User: The target is a DUF2285 domain-containing protein from the Rhizobium/Agrobacterium group.

Target sequence: MSDKLFSTRDEPLASEDLAVCRRVHEALCKRLDIDRSSEEAHRLGALIIELYRQGVHDETQLCLLAGGKQG

Starting antibody Fv, with heavy (HC) and light (LC) chains each numbered sequentially: VH: EVQLVQSGAEVKKPGASVKVSCKASGYTFGAYAYHWVRQAPGQGLEWIGYIDLLTGDITYARKFQGRVTMTADTSTSTVYMELSSLRSEDTAVYYCARSPFLLGPFLLYWGQGTLVTVSS VL: DVQVTQSPSSLSASVGDRVTITCRSSQSLLNSDGINMLSWYLHKPGKAPQLLIYEASNRPSGVPDRFSGSGSGTDFTLTISSLQPEDFATYYCQQVYETPYTFGQGTKVEIK

The two are predicted to dock like this:
């Protein structure tokens, strides 16, 4: 049984949640021509995780918000 | 700047335990998996296991199951690997390593290595 | 467990030579997303390993373009198009398809 040592905000992500975030991160790095091993990719990934933890779980919406496009 | 700084060299007797530390700096500590890899003299690289601070997953290679424990201390941004019941064949340089964010288990960032010598 | 085997175990080469190293896996490393879960590392004594190639063919930032990876499934190749003095080292492939993430036995590239 996993121990819940984290706050709700810092709770470990399940594998399904990470798969969503990873797909969005890869798509945005490709679209924006960002090297996935770079500091810029890290900042983008952190933003995606933050949005996910705030309740944005839809891949399309994550791409729009993290990529800076709303329209 | 991402840095992984490991604790210093250790000399141990057979049957003892060793605990190697790996201090992370320059990024968010709790969003990564940290891997441990060793190289014995004259041998190749050998994967020991990982602790994934984002998912909470800890996985060890079967060879080390029961002798290795990986832990983390978020207050000091440090991961640890403890290896018990040491034998002479555990003499090796032990590395901690970390993947890029969300890229998978490809080890981009490495600590400088910690020599553990097991001799009677 | 998945095993990976490198060939050759060692080779001698001169600066400027084209070098190829092969890595063969006991099972396919192609995951359900169509990604080959294989990486290549360079390792010199007294230094930490350095990632050269991830996902079989991707080169991380800062790795010179003389290094390239190719292959799919079970057969993979690392190519150094023109060997430089700093490239004399031992090279390892690693499968990251499933734990334990096993390394090949290594290929030592020596100056001729």
């Amino acid at each position: 049984m996993s121990d819940k040592l984290f706050s709700t905000r810092d709770e470990p992500l399940a594998s399904e949640d990470l798969a969503v975030c990873r797909r969005v991160h890869e798509a945005l790095c490709k679209r924006l021509d960002i090297d996935r091993s770079s500091e810029e990719a890290h900042r983008l990934g952190a933003l995606i995780i933050e949005l996910y933890r705030q309740g944005v779980h839809d891949e399309t919406q994550l791409c729009l918000l993290a990529g800076g496009k709303q329209g | 700047e991402v840095q992984l700084v490991q604790s210093g060299a250790e000399v141990k007797k057979p049957g003892a335990s060793v605990k190697v530390s790996c201090k992370a700096s320059g990024y968010t500590f709790g969003a990564y998996a940290y891997h441990w890899v060793r190289q014995a003299p004259g041998q190749g690289l050998e994967w020991i296991g990982y602790i994934d601070l984002l998912t909470g997953d800890i996985t060890y290679a079967r060879k080390f199951q029961g002798r290795v424990t990986m832990t983390a201390d978020t207050s000091t941004s440090t991961v640890y690997m403890e290896l018990s019941s040491l034998r002479s064949e555990d003499t090796a340089v032990y590395y901690c390593a970390r993947s890029p964010f969300l890229l998978g288990p490809f080890l981009l960032y490495w600590g400088q290595g910690t020599l553990v010598t097991v001799s009677s | 467990d998945v095993q990976v085997t490198q060939s050759p175990s060692s080779l001698s080469a001169s600066v400027g030579d084209r070098v190829t190293i092969t890595c063969r896996s006991s099972q396919s490393l192609l995951n359900s997303d169509g990604i080959n879960m294989l990486s290549w590392y360079l390792h010199k004594p007294g230094k930490a390993p350095q990632l050269l190639i991830y996902e079989a063919s991707n080169r991380p930032s800062g790795v010179p373009d003389r290094f390239s990876g190719s292959g799919s499934g079970t057969d993979f190749t690392l190519t150094i198009s023109s060997l430089q003095p700093e490239d004399f080292a031992t090279y390892y492939c690693q499968q990251v398809y499933e734990t334990p993430y096993t390394f090949g036995q290594g290929t030592k590239v020596e100056i001729k």

Reply: Every structure and effect described here comes from comparing computed predictions, not from measurement.

User: Would HC Tyr32 to Asp help or hurt the interaction with the target?

Reply: It is predicted to help, and this variant becomes the parent sequence. The starting antibody cannot be placed reliably on the target, and Asp32, in CDR-H1, makes no consistent contact in this variant, so contacts do not explain the gain.

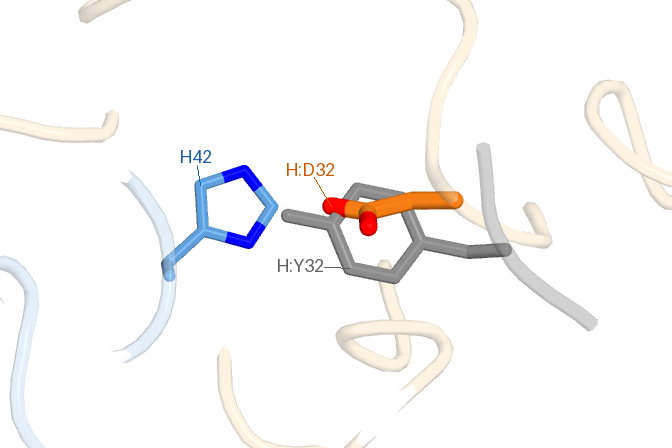
HC Tyr32 to Asp is shown with target His42, with the old side chain gray, the new one orange and the target blue. Each close-up shows one of several predicted models, with close polar atoms joined by dashes; the text counts only contacts that most of the models share.

User: Does the HC Gly30 to Ile variant bind better or more poorly than the parent sequence?

Reply: Predicted binding is comparable. Gly30 in CDR-H1 has no stable contact, and isoleucine only grazes target Arg9, Asp10 and Arg53, apparently too lightly to matter. Glycine stays.

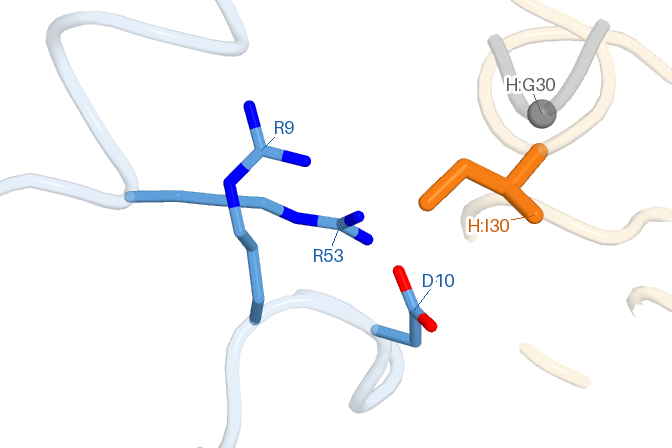
HC Gly30 to Ile is shown with target Arg9, Asp10 and Arg53.

User: Does HC Arg98 to Gln weaken or strengthen the association?

Reply: It does neither in the prediction, so arginine stays. This CDR-H3 position goes from no lasting contact to brushing target His42. Elsewhere, the LC Ser61 backbone gains a hydrogen bond to target Asp35, while HC Val2 loses its packing and backbone hydrogen bond with target Glu39.

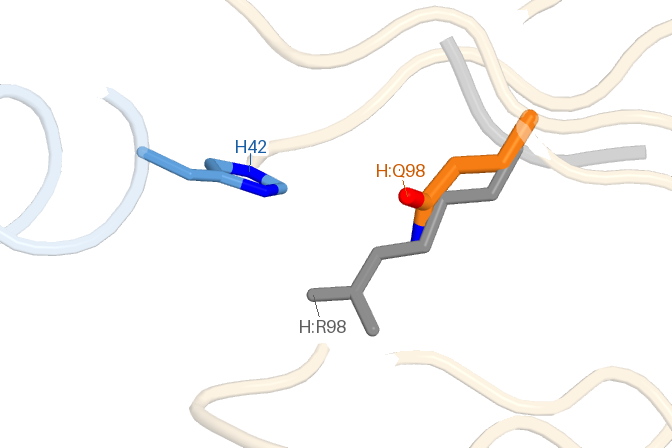
HC Arg98 to Gln is shown with target His42.

User: Should HC Leu108 to His be considered a gain-of-binding variant?

Reply: No, it is predicted to be neutral and is not kept. This CDR-H3 residue trades packing against target Ser37 for His42. The backbones of HC Gly26 and Gly30 gain hydrogen bonds to target Arg43 and Arg53, respectively, and HC Ala31 meets target Ala46, so more contacts need not mean a better design.

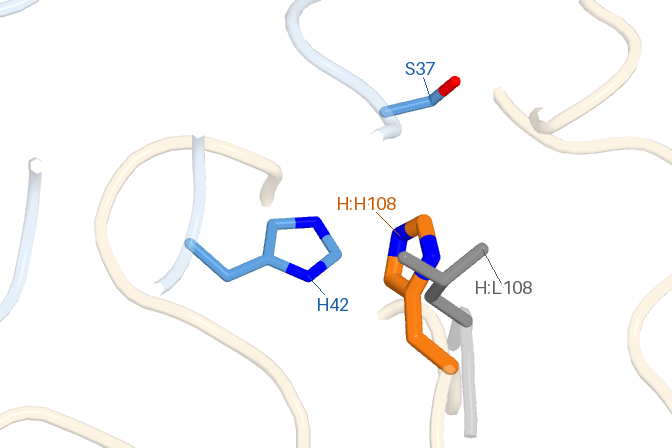
HC Leu108 to His is shown with target Ser37 and His42.

User: Would HC Leu102 to Tyr help or hurt?

Reply: It is predicted to help greatly, and joins Asp32 in the parent sequence. Leucine at this CDR-H3 position lies against target Cys21, Arg22, His25 and Gly45. Tyrosine keeps His25 and Gly45, exchanges the other two for Ala41 and His42, and hydrogen bonds to the His42 backbone. A broad ring with a polar tip probably suits this helical surface by supplying both packing and an anchor.

Elsewhere, HC Phe101 picks up target Cys21, HC Tyr27 hydrogen bonds to target Arg43, and HC Val2 shifts from target Glu39 to His42.

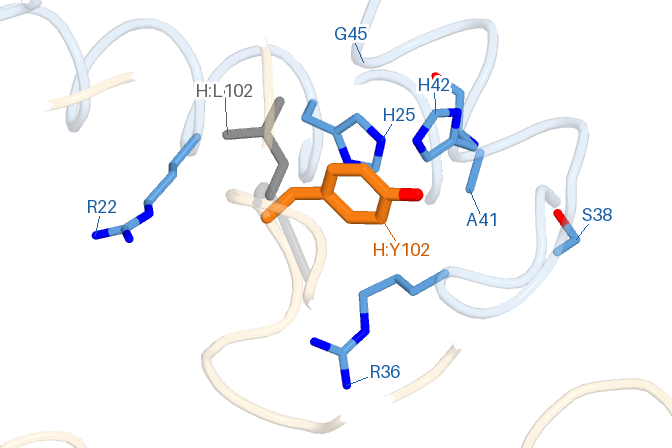
HC Leu102 to Tyr is shown with target Arg22, His25, Arg36, Ser38, Ala41, His42 and Gly45.

User: A colleague asks how HC Phe101 to Val compares with the parent sequence. What is your view?

Reply: It is predicted to bind far more poorly, so phenylalanine stays. Phe101 in CDR-H3 rests against Leu18, Cys21, Arg22, Gly45 and Ile49 on the target's helices, and its backbone hydrogen bonds to Arg22. Valine keeps only Leu18, probably because it cannot span this largely nonpolar patch. HC Val2 and Tyr27 also lose contacts, and new ones from HC Pro100 and Tyr109 to target His42 do not compensate.

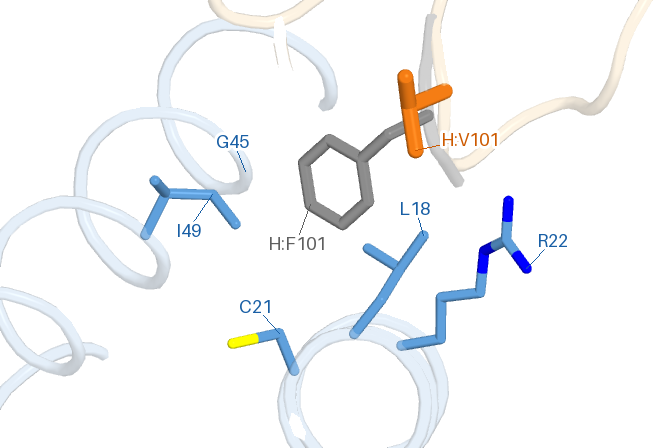
HC Phe101 to Val is shown with target Leu18, Cys21, Arg22, Gly45 and Ile49.

User: Does HC Ile58 to Val weaken or strengthen the association?

Reply: The modelled association is about the same. Neither side chain at this CDR-H2 position steadily touches the target, which may be why losing a carbon matters little. Isoleucine remains.

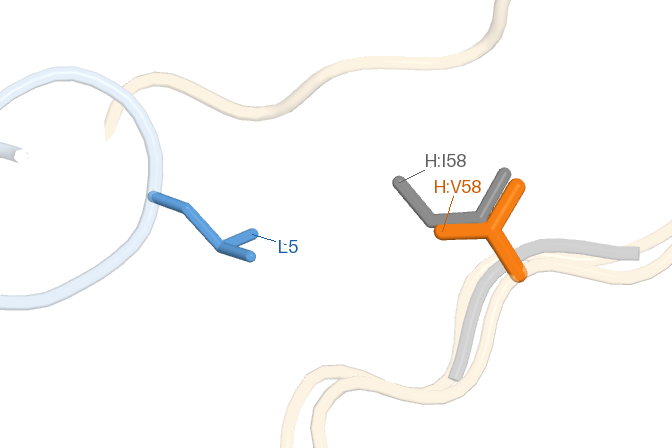
HC Ile58 to Val is shown with target Leu5.

User: Should HC Tyr109 to Phe count as a gain-of-binding variant?

Reply: No, the computed effect is neutral, and tyrosine stays. Tyr109 in CDR-H3 only skims target Ser38, Glu39 and His42, while phenylalanine makes no consistent contact. The hydrogen bond from HC Tyr27 to target Arg43 also disappears, at no evident cost.

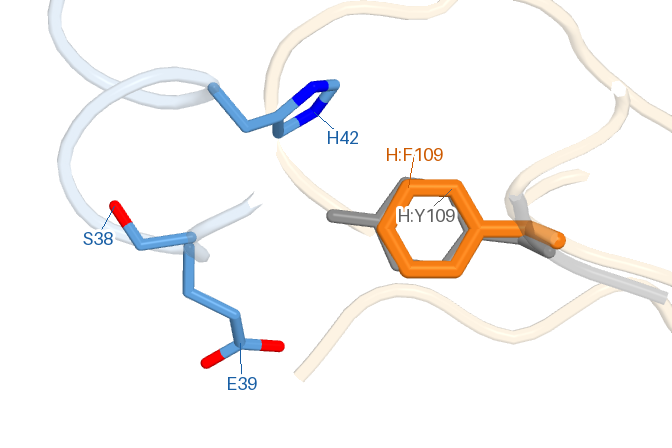
HC Tyr109 to Phe is shown with target Ser38, Glu39 and His42.

User: Would HC Leu54 to Val help or hurt?

Reply: Neither, really, according to the prediction, so leucine stays. Both residues at this CDR-H2 position pack against Leu13 in a target loop and form a backbone-to-backbone hydrogen bond with it. The shorter valine loses target Leu18 and Ile49, and HC Tyr27 leaves target His42. New packing of HC Ala31 against target Ala46 and a hydrogen bond from the HC Leu53 backbone to target Arg53 may offset this.

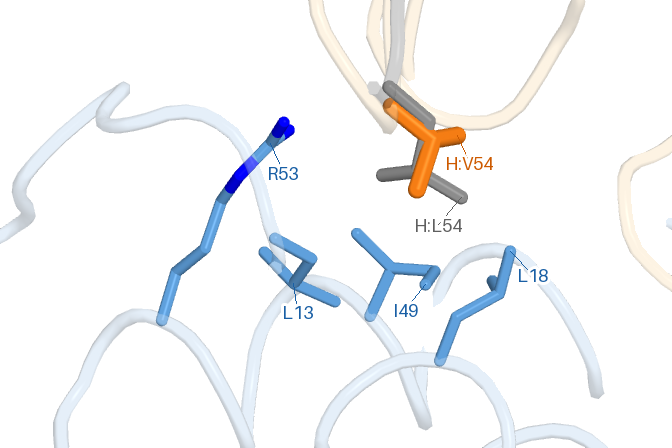
HC Leu54 to Val is shown with target Leu13, Leu18, Ile49 and Arg53.

User: Does the HC Phe101 to Thr variant bind better or more poorly than the parent sequence?

Reply: Its predicted binding is far poorer, and it is dropped. Threonine preserves the backbone hydrogen bond to target Arg22, but of the ring's packing partners only Leu18 remains. A small polar side chain seems unable to cover the patch. HC Leu54 also loses target Leu18, and HC Tyr27 its bond to target Arg43.

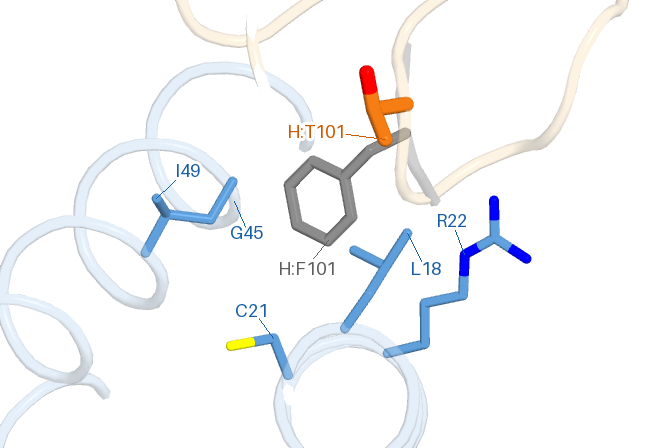
HC Phe101 to Thr is shown with target Leu18, Cys21, Arg22, Gly45 and Ile49.

User: Does HC Phe101 to Leu weaken or strengthen the association?

Reply: It greatly weakens the predicted association, so Phe101 stays. Leucine retains target Leu18, Ile49 and the backbone hydrogen bond to Arg22, but no longer packs against Cys21, Arg22 or Gly45. HC Val2 also leaves target His42. Together with valine and threonine, this suggests that hydrophobicity is not enough and that the ring's size and flat shape matter.

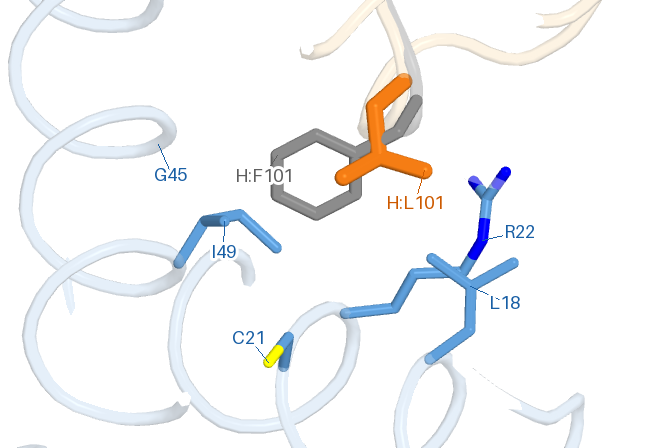
HC Phe101 to Leu is shown with target Leu18, Cys21, Arg22, Gly45 and Ile49.

User: Should HC Asp32 to His be considered a gain-of-binding variant?

Reply: No, it is predicted to lose binding, so aspartate stays. In the current parent sequence, Asp32 hydrogen bonds to target His42, whereas histidine only packs against it. Since tyrosine also fares worse here, a compact, negatively charged acceptor probably suits this spot better than a ring.

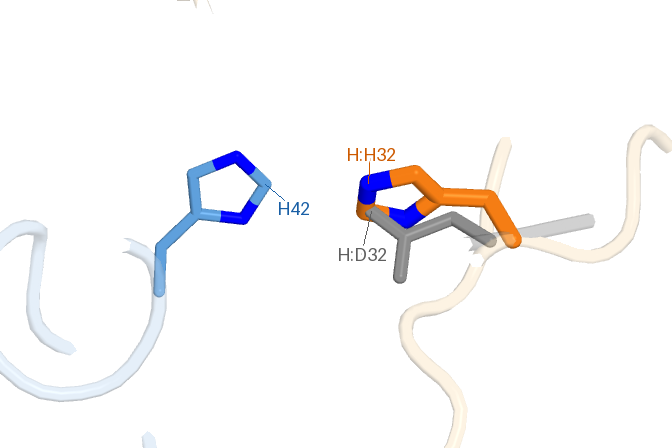
HC Asp32 to His is shown with target His42.

User: Would HC Tyr102 to Phe help or hurt?

Reply: It is predicted to hurt, and tyrosine is retained. Phenylalanine still packs against target His25, Ala41, His42 and Gly45, but lacks the hydroxyl to bond with the His42 backbone, which is the likely cause. The bond from HC Tyr27 to target Arg43 goes too, but that loss is tolerated in the HC Tyr109 to Phe variant.

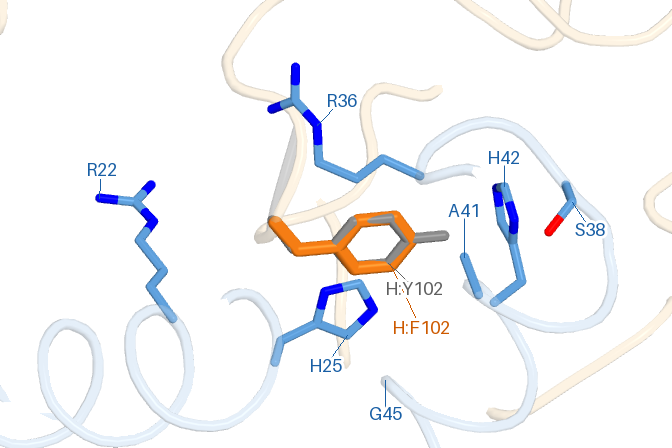
HC Tyr102 to Phe is shown with target Arg22, His25, Arg36, Ser38, Ala41, His42 and Gly45.

User: My colleague also asks about HC Leu103 to Trp. How does it compare?

Reply: It is expected to bind far more poorly, so leucine stays. Leu103 in CDR-H3 lies against Arg36 in a target loop. Tryptophan keeps that contact and adds target Ser37, while HC Tyr27 loses its bond to target Arg43. These changes do not explain so large a drop, though the bulky ring may fit poorly beside the loop.

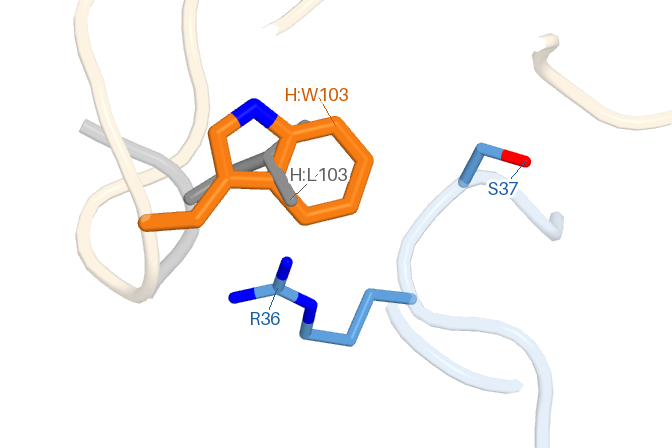
HC Leu103 to Trp is shown with target Arg36 and Ser37.

User: Does HC Thr28 to Gly weaken or strengthen the association?

Reply: It strengthens the predicted association, and the substitution enters the parent sequence. Thr28 in CDR-H1 packs against target Ala46, which glycine hardly reaches. HC Pro100 gains packing with target His42, while HC Tyr27 loses its packing there and its bond to target Arg43, and HC Leu54 loses target Leu18. The contacts give no clear reason for the gain, though glycine's flexibility may let the loop settle better.

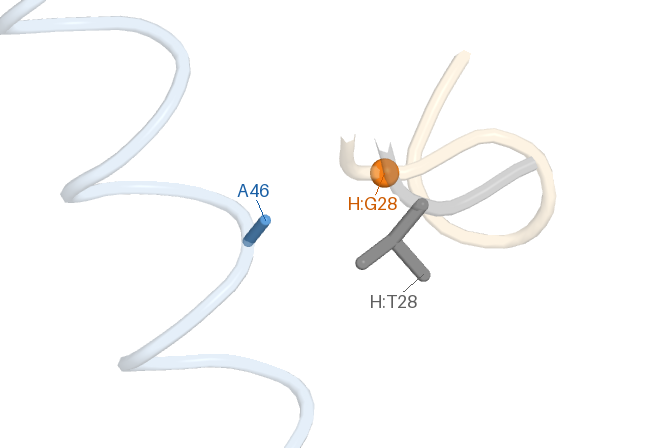
HC Thr28 to Gly is shown with target Ala46.

User: Is HC Ala31 to Ile a gain-of-binding variant?

Reply: No, modelled binding is about the same, and alanine stays. Ala31 in CDR-H1 contacts target Ile49, and isoleucine reaches Ala46 as well. However, the HC Gly30 backbone loses its hydrogen bond to target Arg53, possibly cancelling any benefit.

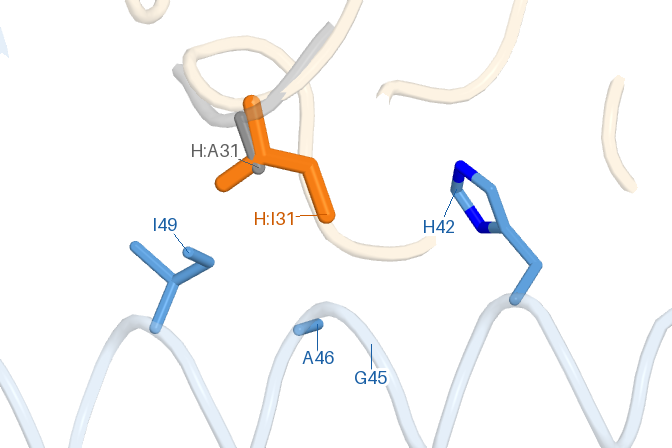
HC Ala31 to Ile is shown with target His42, Gly45, Ala46 and Ile49.

User: Which design is best overall?

Reply: The one combining HC Thr28 to Gly, Tyr32 to Asp and Leu102 to Tyr. It is predicted to bind far better than the start, with a confidently modelled interface.

Final sequence: VH: EVQLVQSGAEVKKPGASVKVSCKASGYGFGADAYHWVRQAPGQGLEWIGYIDLLTGDITYARKFQGRVTMTADTSTSTVYMELSSLRSEDTAVYYCARSPFYLGPFLLYWGQGTLVTVSS VL: DVQVTQSPSSLSASVGDRVTITCRSSQSLLNSDGINMLSWYLHKPGKAPQLLIYEASNRPSGVPDRFSGSGSGTDFTLTISSLQPEDFATYYCQQVYETPYTFGQGTKVEIK

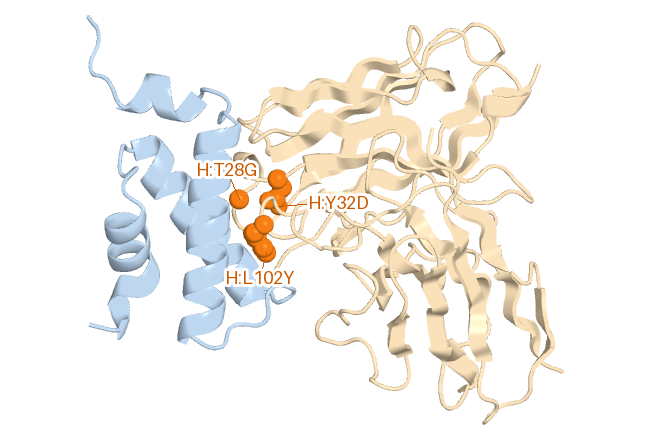
The final complex is shown with the target pale blue, the binder pale orange and side chains that differ from the start as orange spheres.

User: What does this target want from a binder?

Reply: The predictions favor neighboring aromatic residues against its helices: phenylalanine at HC 101 across target Leu18, Cys21, Arg22, Gly45 and Ile49, and tyrosine at HC 102, bonded to the target His42 backbone. They also favor aspartate at HC 32 as another partner for His42, and glycine at HC 28.

Around this core, HC Leu54 holds target Leu13, HC Leu103 and a salt bridge from LC Glu55 engage target Arg36, and HC Leu108, LC Tyr54 and LC Ser61 meet target Ser37, though no variant tests the LC residues.

The predictions argue against smaller, nonaromatic residues at HC 101, removing the hydroxyl at HC 102, tyrosine or histidine at HC 32, and tryptophan at HC 103. The substitutions tried at HC 30, 31, 54, 58, 98, 108 and 109 make little predicted difference, even when they add contacts.